# Shaping an antibody Fv against the bacterial toxin HicA

Target, HicA: MSARKHRHTLETIFAHPVSTNLDWKAVEHLVEYLGFEIEITKNNHAKIKAEDGSEVVVILPHHGSAIQSKDEVMKLRHFLEAQGIAPDSFEK

Starting Fv: VH: QVQLVQSGAEVKKPGASVKVSCKASGYTFTNHAIHWVRQAPGQGLEWMGYIYPDNGYTKYNEKFRGKATMTSDTSASTAYMELSSLRSDDTAVYYCARKRFPGSPPAYWGQGTTVTVSS VL: DIVMTQSPSTLSASVGDRVTITCKASQDIDDLLAWYQQKPGKAPKLLISDADDLESGVPSRFSGSGSGTEFTLTISSLQPDDFATYFCQQNTGPSLTFGQGTKLEIK

Co-folded model of the target and the binder:
């Protein structure tokens, strides 16, 4: 259940060509599932911290629920890659 | 097989400190966080925090910040939790635990270490 | 903080009974809920992950269901080995929160 939904979110983050329609709520749920921390700052930025203390800051959309910036999607992808996380990380 | 083997029971007086050990085997110690969970007599389970052994990063339940200090020795594949300024309400069984993989709940548990604090 | 509330606190039942234990989360946790069994003097044993995923080696009489805020653990035909305390646990984010436990006693 949860693993399939989060695998789909990962597939969107890792899509080629780079997605411009990445749902922030789905990313938030994925990050919580991974056991990572999220802090939303006053400037509408999300600071995401992994279990090892590494962090990335993603600029959230002002309108709608989707991250539309290729640069922001790539920041998130590189962060997840550095943590060893990929779309097949939840296969049994 | 993944195993977590904890140090033996401790009896302490109020004001003392105690350091519980959790020796890991059967996996690459630095690749997984070690969580600490306590259980007071007749009570439920309470998450205390974790340590990520590779770089020593810790995350504490705020209730235990300043009370508990989590460390590890990667050369000994051992995690530690030290409790300071012990009080009688610190009497509990303390468990170490590890998740199976990202997104899973803790699946591997130590046998528990009973810490008794009495005058 | 997410609060996990179990009911009932104590359940008396006989071998062969069907029993159901409930767990309520104070906020939506999707299906990120685990069930544990604990016997006196022993560490918790993981039974179910992701609300309904039975752990390897756990008897098929155990099942879980639910999503969002309400979850159930069901034992379809109670066996002598099943008398224990059961805990739910939410697994969203870095912190872990357990329910207060349900003691399953022989009637």
């Amino acid at each position: 259940m949860s693993a399939r939904k989060h695998r789909h979110t990962l597939e969107t983050i890792f899509a080629h060509p780079v997605s411009t329609n990445l749902d922030w709520k789905a990313v938030e749920h994925l990050v919580e599932y991974l056991g990572f921390e999220i802090e939303i700052t006053k400037n509408n930025h999300a600071k995401i911290k992994a279990e090892d203390g590494s962090e990335v800051v993603v600029i959230l959309p002002h309108h709608g629920s989707a991250i539309q910036s290729k640069d922001e999607v790539m920041k998130l992808r590189h962060f997840l890659e550095a943590q060893g996380i990929a779309p097949d990380s939840f296969e049994k | 097989q993944v195993q977590l083997v904890q140090s033996g029971a401790e009896v302490k007086k109020p004001g003392a400190s105690v350091k519980v050990s959790c020796k890991a085997s059967g996996y690459t110690f630095t690749n997984h966080a070690i969580h600490w969970v306590r259980q007071a007599p007749g009570q439920g389970l309470e998450w205390m925090g974790y340590i990520y052994p590779d770089n020593g990063y810790t995350k504490y339940n705020e209730k235990f910040r300043g009370k508990a200090t989590m460390t590890s020795d990667t050369s000994a594949s051992t995690a530690y939790m030290e409790l300071s300024s012990l009080r009688s309400d610190d009497t509990a069984v303390y468990y170490c635990a590890r998740k199976r993989f990202p997104g899973s709940p803790p699946a591997y548990w130590g046998q528990g270490t009973t810490v008794t604090v009495s005058s | 903080d997410i609060v996990m509330t179990q009911s009932p606190s104590t359940l008396s039942a006989s071998v062969g009974d069907r029993v159901t234990i409930t767990c309520k989360a104070s906020q939506d946790i999707d299906d990120l809920l685990a069930w544990y069994q604990q016997k006196p003097g022993k560490a918790p044993k993981l039974l179910i992950s992701d609300a309904d995923d039975l752990e390897s080696g756990v008897p098929s009489r155990f099942s879980g269901s639910g999503s969002g805020t309400e979850f159930t653990l069901t034992i379809s035909s109670l066996q002598p080995d099943d008398f224990a305390t059961y805990f739910c646990q939410q697994n969203t984010g870095p912190s872990l929160t357990f329910g207060q436990g349900t003691k399953l006693e022989i009637k």

HC and LC mark the antibody's heavy and light chains, each numbered sequentially; residues without a prefix belong to HicA. At the start, the heavy chain's CDR-H2 meets the target's E51–G53 stretch, and HC K59 forms a salt bridge with E37. The light chain reaches the N-terminus, helical Y33, and F36 and E37.

All structures here, and all verdicts on whether binding strengthens, weakens or holds, are computed rather than measured. Each round mutates the template, meaning the best design so far, and is compared with it.

## Round 1: LC D30→Y

What happens when CDR-L1 trades an acid for an aromatic ring?

Prediction: Computed affinity rises, and this becomes the template. A salt bridge with K5 gives way to packing against helical H29, while LC D50 gains contact with S2. The ring may be worth more than a charge pair competing with water.

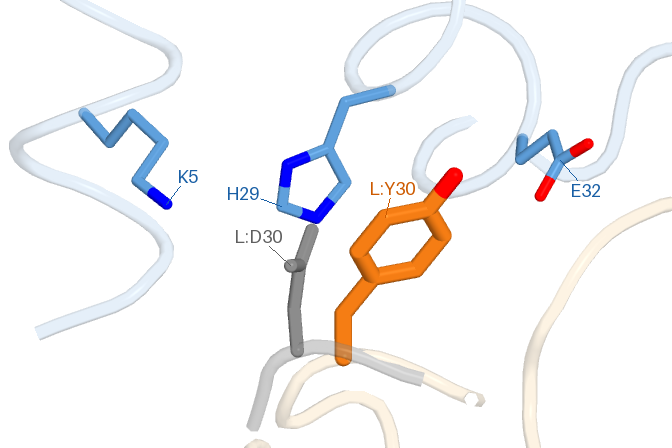
LC D30→Y, with the old side chain gray, the new one orange, and target K5, H29 and E32 blue. In every panel, a dashed line is a polar contact in that particular model; the text goes by what most predictions agree on, which may be fewer bonds.

## Round 2: HC N55→S, HC G103→I

Can CDR-H2 take a shorter side chain while CDR-H3 gains a branched one?

Prediction: The calculation strongly disfavors the pair. In the template, HC N55 hydrogen-bonds to the D52 backbone, and HC G103 grazes Y33 and L34. The variant cannot be placed reliably, so lost reach and crowding are only possibilities.

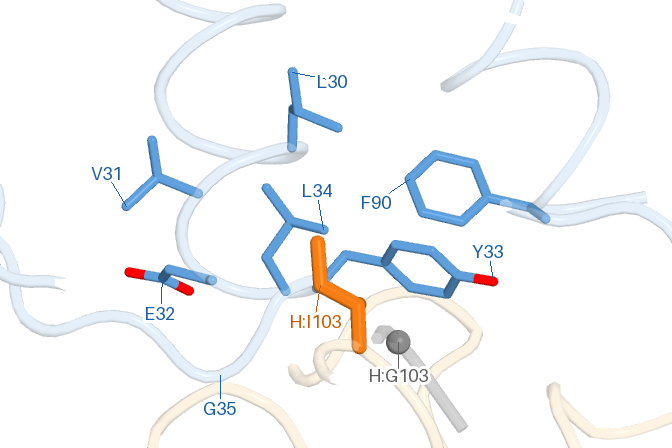
HC G103→I overlaid on the template's pose, near target Y33, L34 and F90.

## Round 3: LC L32→W, LC D53→Y

How do large aromatics fare in CDR-L1 and CDR-L2?

Prediction: This is a far poorer predicted binder. LC L32 ordinarily rests against Y33, while LC D53 skims the target's termini. No dependable complex emerges; tryptophan may overfill the leucine's space, but either mutation could be responsible.

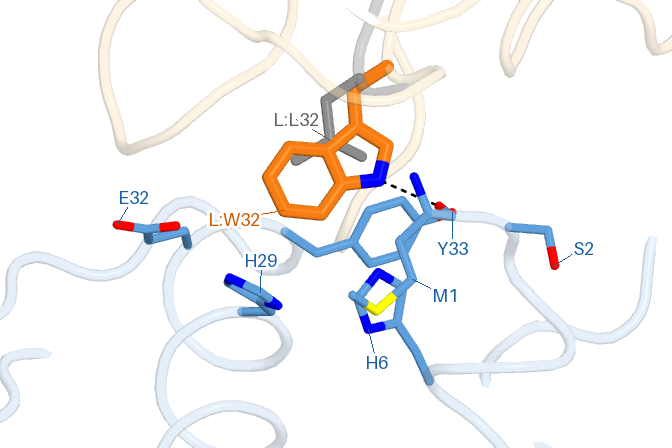
LC L32→W with target H29, E32 and Y33.

## Round 4: LC Y30→H, LC L32→I

What about a smaller ring and a leucine isomer in CDR-L1?

Prediction: Modelled affinity holds about level, and the template stays. Histidine keeps the H29 contact and hydrogen-bonds to E32; isoleucine still lies against Y33, which gains a hydrogen bond from LC D50. The added bonds bring no evident net benefit.

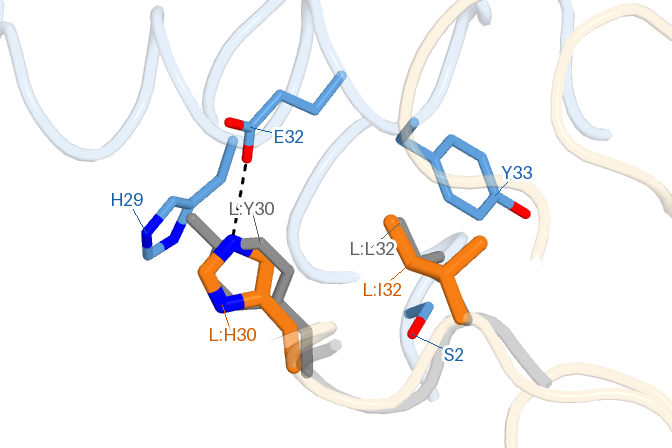
LC Y30→H and LC L32→I with target H29, E32 and Y33.

## Round 5: HC P102→L, LC T92→K

What follows from longer side chains in both CDR3 loops?

Prediction: The calculation favors the pair, and both join the template. Where proline only brushes L34 and F90, leucine nestles against L34, F36 and I85, a fitting hydrophobic patch. Lysine lies along acidic E32, which threonine scarcely reaches, and LC Y30 gains a hydrogen bond to E32. HC A33 replaces HC Y52 against E51, and LC D50 leaves S2. Neither mutation can be credited alone.

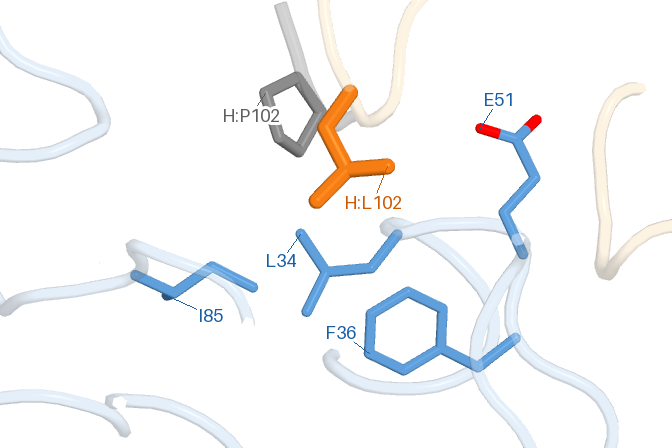
HC P102→L with target L34, F36, E51 and I85.

## Round 6: HC G103→Q

Does a flexible, polar side chain suit this CDR-H3 position?

Prediction: Computed affinity falls sharply. Glycine's light touch on Y33 and L34 gives way to an uncertain binding arrangement. The loop may need glycine's small size or backbone freedom.

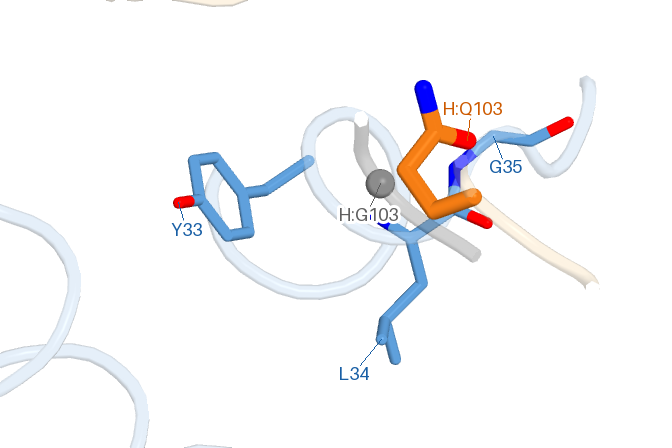
HC G103→Q with target Y33, L34 and G35.

## Round 7: HC Y57→K, LC D52→P

Suppose CDR-H2 offers lysine to an acidic loop while CDR-L2 takes a proline?

Prediction: Together they are predicted to destabilize the complex greatly. HC Y57 normally covers target D52 and G53, whereas LC D52 has no lasting target contact. Without a trustworthy pose, ring loss and backbone strain both remain plausible.

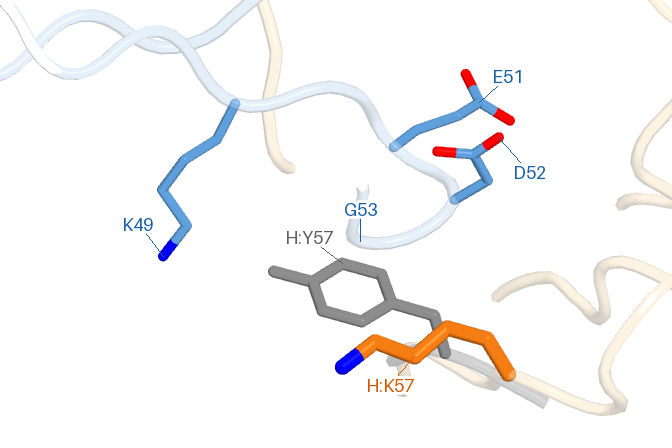
HC Y57→K with target K49, E51, D52 and G53.

## Round 8: HC Y57→Q

And neutral glutamine at that CDR-H2 position, by itself?

Prediction: The variant is heavily disfavored by the calculation. Its placement is unresolved, but this lone mutation suggests that a flat ring over D52 and G53 matters.

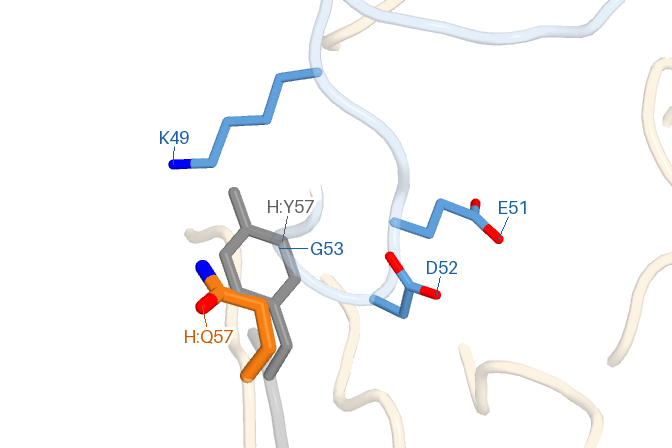
HC Y57→Q with target K49, E51, D52 and G53.

## Round 9: HC N55→T, LC K92→L

What if CDR-H2 swaps amide for hydroxyl and CDR-L3 sheds a charge?

Prediction: Expected affinity falls steeply. The template residues meet the D52 backbone and E32, respectively, and the variant finds no convincing pose. Both replacements of HC N55 accompany large losses, though each has a partner mutation.

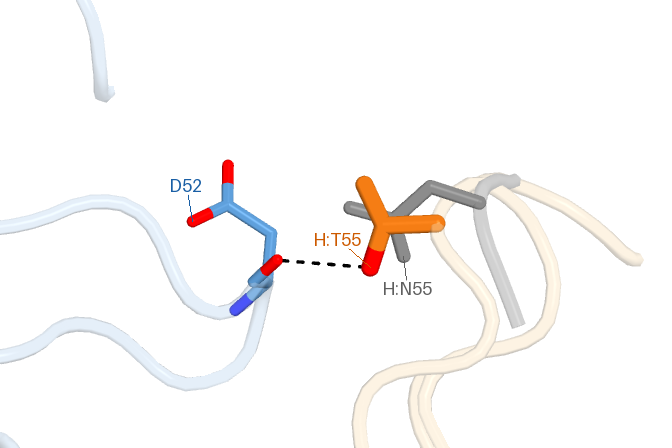
HC N55→T with target D52.

## Round 10: HC Y57→H, LC D50→L

How does histidine in CDR-H2 combine with leucine in CDR-L2?

Prediction: The calculation has little preference, so the template stands. Histidine preserves the D52 and G53 contacts, consistent with a need for a ring. Leucine sits more fully against Y33 than aspartate does. Among other shifts, a backbone hydrogen bond forms between HC G103 and L34, while one between LC G93 and E32 disappears.

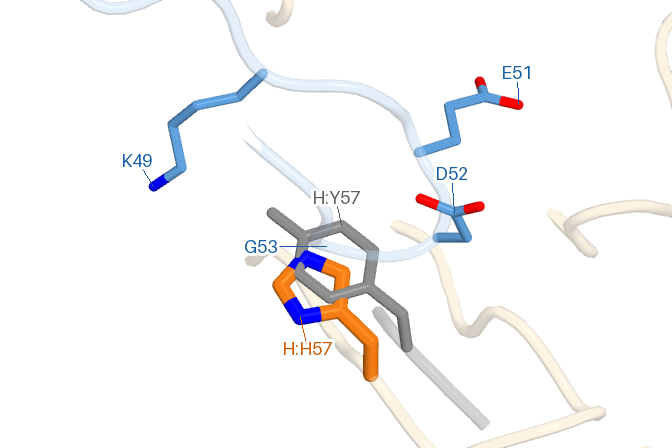
HC Y57→H with target K49, E51, D52 and G53.

## Round 11: HC G103→F

Would an aromatic ring serve in place of the CDR-H3 glycine?

Prediction: It makes a much poorer predicted binder. Phenylalanine presses against Y33, L34 and F90, where glycine makes little contact, and E51 passes from HC A33 to HC Y52. These contacts do not explain the loss, though a loop that needs glycine would fit all three substitutions.

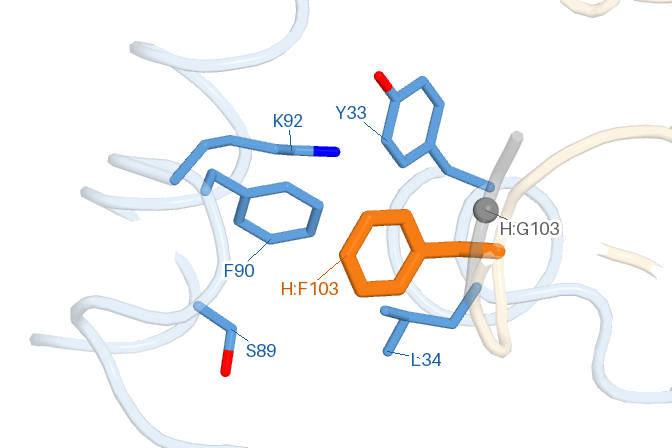
HC G103→F with target Y33, L34, S89 and F90.

## Round 12: HC Y52→W, LC D31→F

What does extra aromatic bulk do in CDR-H2 and CDR-L1?

Prediction: Modelled affinity falls a long way. In the template, HC Y52 leans on D52 and LC D31 hydrogen-bonds to S2. Phenylalanine's side chain cannot make that bond, but the variant's geometry is too uncertain to assign a cause.

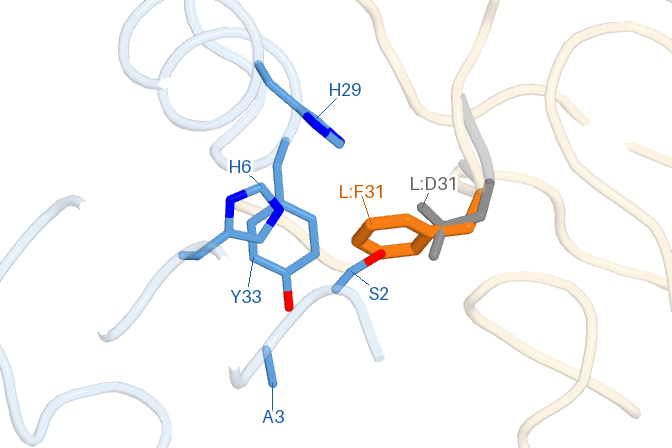
LC D31→F overlaid on the template's pose, near target S2, H6, H29 and Y33.

## Round 13: LC D31→Y, LC D53→S

Can hydroxyl-bearing residues replace these CDR-L1 and CDR-L2 acids?

Prediction: The pair is disfavored by the calculation. Tyrosine lies against S2 but hydrogen-bonds to H6 instead, and serine loses a faint M1 contact. Aspartate's bond to S2 may be the more useful one.

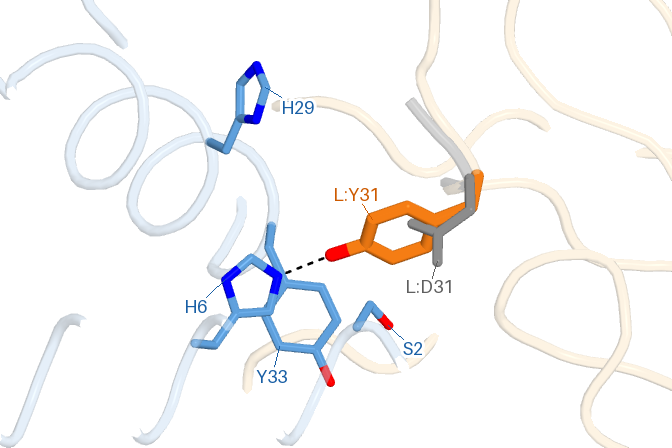
LC D31→Y with target S2, H6, H29 and Y33.

## Round 14: HC Y50→N, LC G93→K

What comes of removing a CDR-H2 ring and adding a CDR-L3 lysine?

Prediction: Computed affinity is essentially unchanged, and the template remains. Asparagine gives up tyrosine's packing and hydrogen bond at E51, and the LC G93 backbone bond to E32 goes. New contacts may compensate: HC Y52 with E51, HC G103 with L34, and LC L32 with E32.

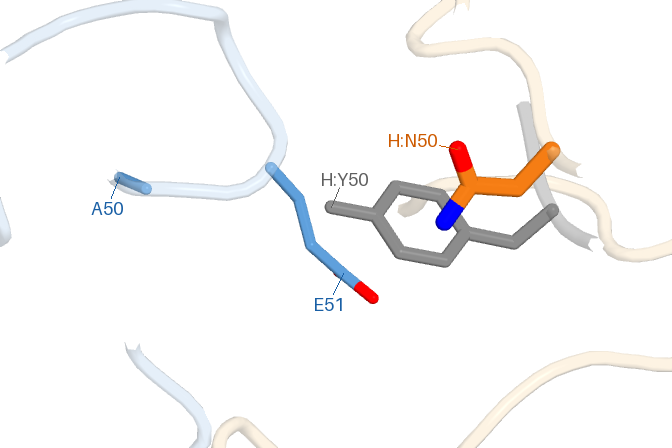
HC Y50→N with target A50 and E51.

## Round 15: LC D53→M

Does a hydrophobic side chain at this CDR-L2 position matter?

Prediction: The variant is a comparable predicted binder and is not carried forward. Methionine settles against M1, which aspartate only skims. A chain terminus may be too mobile to reward such packing.

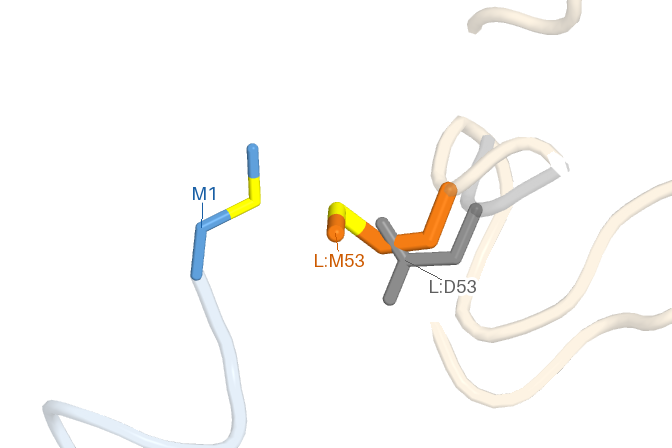
LC D53→M with target M1.

## Round 16: LC P94→Y

What happens when the CDR-L3 proline becomes tyrosine?

Prediction: The mutation is predicted to destabilize the complex severely. Tyrosine keeps proline's E37 contact, adds hydrogen bonds there and reaches A50 and E51, yet neighboring LC G93 loses its bond to E32. Rounds 10 and 14 tolerate that loss, so proline's shaping of the loop may matter more.

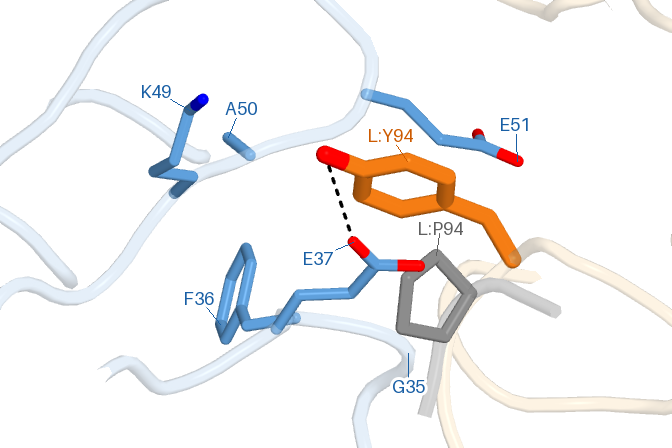
LC P94→Y with target E37, A50 and E51.

## Round 17: HC F101→R, LC L32→I

How does arginine in CDR-H3 fare alongside isoleucine in CDR-L1?

Prediction: Modelled affinity rises greatly, and both enter the template. Phenylalanine hardly reaches Y33; arginine hydrogen-bonds to it and lies against F90, using both its polar tip and its length. Isoleucine retains leucine's Y33 contact, LC D50 now contacts and hydrogen-bonds to Y33, and HC L102 reaches E51. Round 4's level outcome with isoleucine points toward arginine, without isolating it.

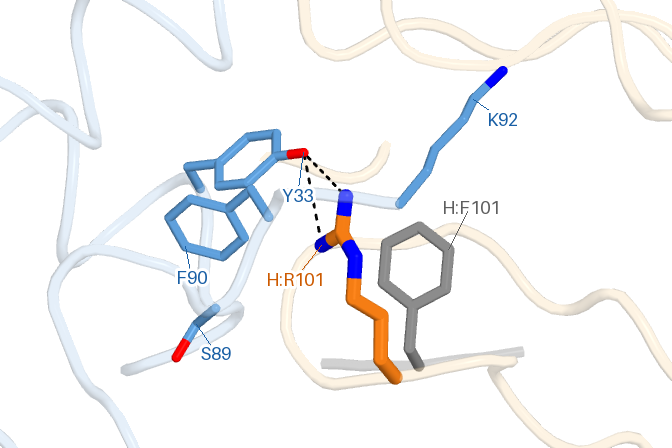
HC F101→R with target Y33, S89, F90 and K92.

## What does HicA want from a binder?

The best design carries HC F101→R, HC P102→L, LC D30→Y, LC L32→I and LC T92→K. It is a far better predicted binder than the start, with a confidently modelled interface.

Final Fv: VH: QVQLVQSGAEVKKPGASVKVSCKASGYTFTNHAIHWVRQAPGQGLEWMGYIYPDNGYTKYNEKFRGKATMTSDTSASTAYMELSSLRSDDTAVYYCARKRRLGSPPAYWGQGTTVTVSS VL: DIVMTQSPSTLSASVGDRVTITCKASQDIYDILAWYQQKPGKAPKLLISDADDLESGVPSRFSGSGSGTEFTLTISSLQPDDFATYFCQQNKGPSLTFGQGTKLEIK

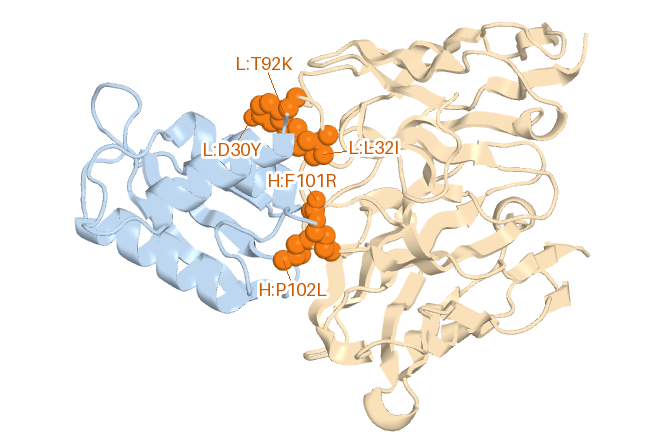
The whole final complex, with HicA pale blue, the Fv pale orange, and side chains that differ from the start as orange spheres.

In CDR-H3, the predictions favor a long hydrogen-bond donor at HC 101 for Y33 and F90, and an aliphatic side chain at HC 102 for F36 and I85, although each arrives with a partner mutation. Along the target helix, they favor a ring at LC 30 for H29, a branched aliphatic at LC 32 for Y33, and lysine at LC 92 beside E32.

Around target D52, the favored designs keep a ring at HC 57 and, on less direct evidence, HC Y52 and HC N55. They also retain LC D31 for S2. Salt bridges from HC K59 to E37 and HC K99 to E51 are present but untested.

The calculations tolerate the changes tried at HC 50, LC 50 and LC 93, and methionine at LC 53. They argue against replacing HC G103 or LC P94, or putting a flexible polar chain at HC 57, and less directly against large aromatics at LC 31 and LC 32. Extra contacts alone do not make a better predicted binder.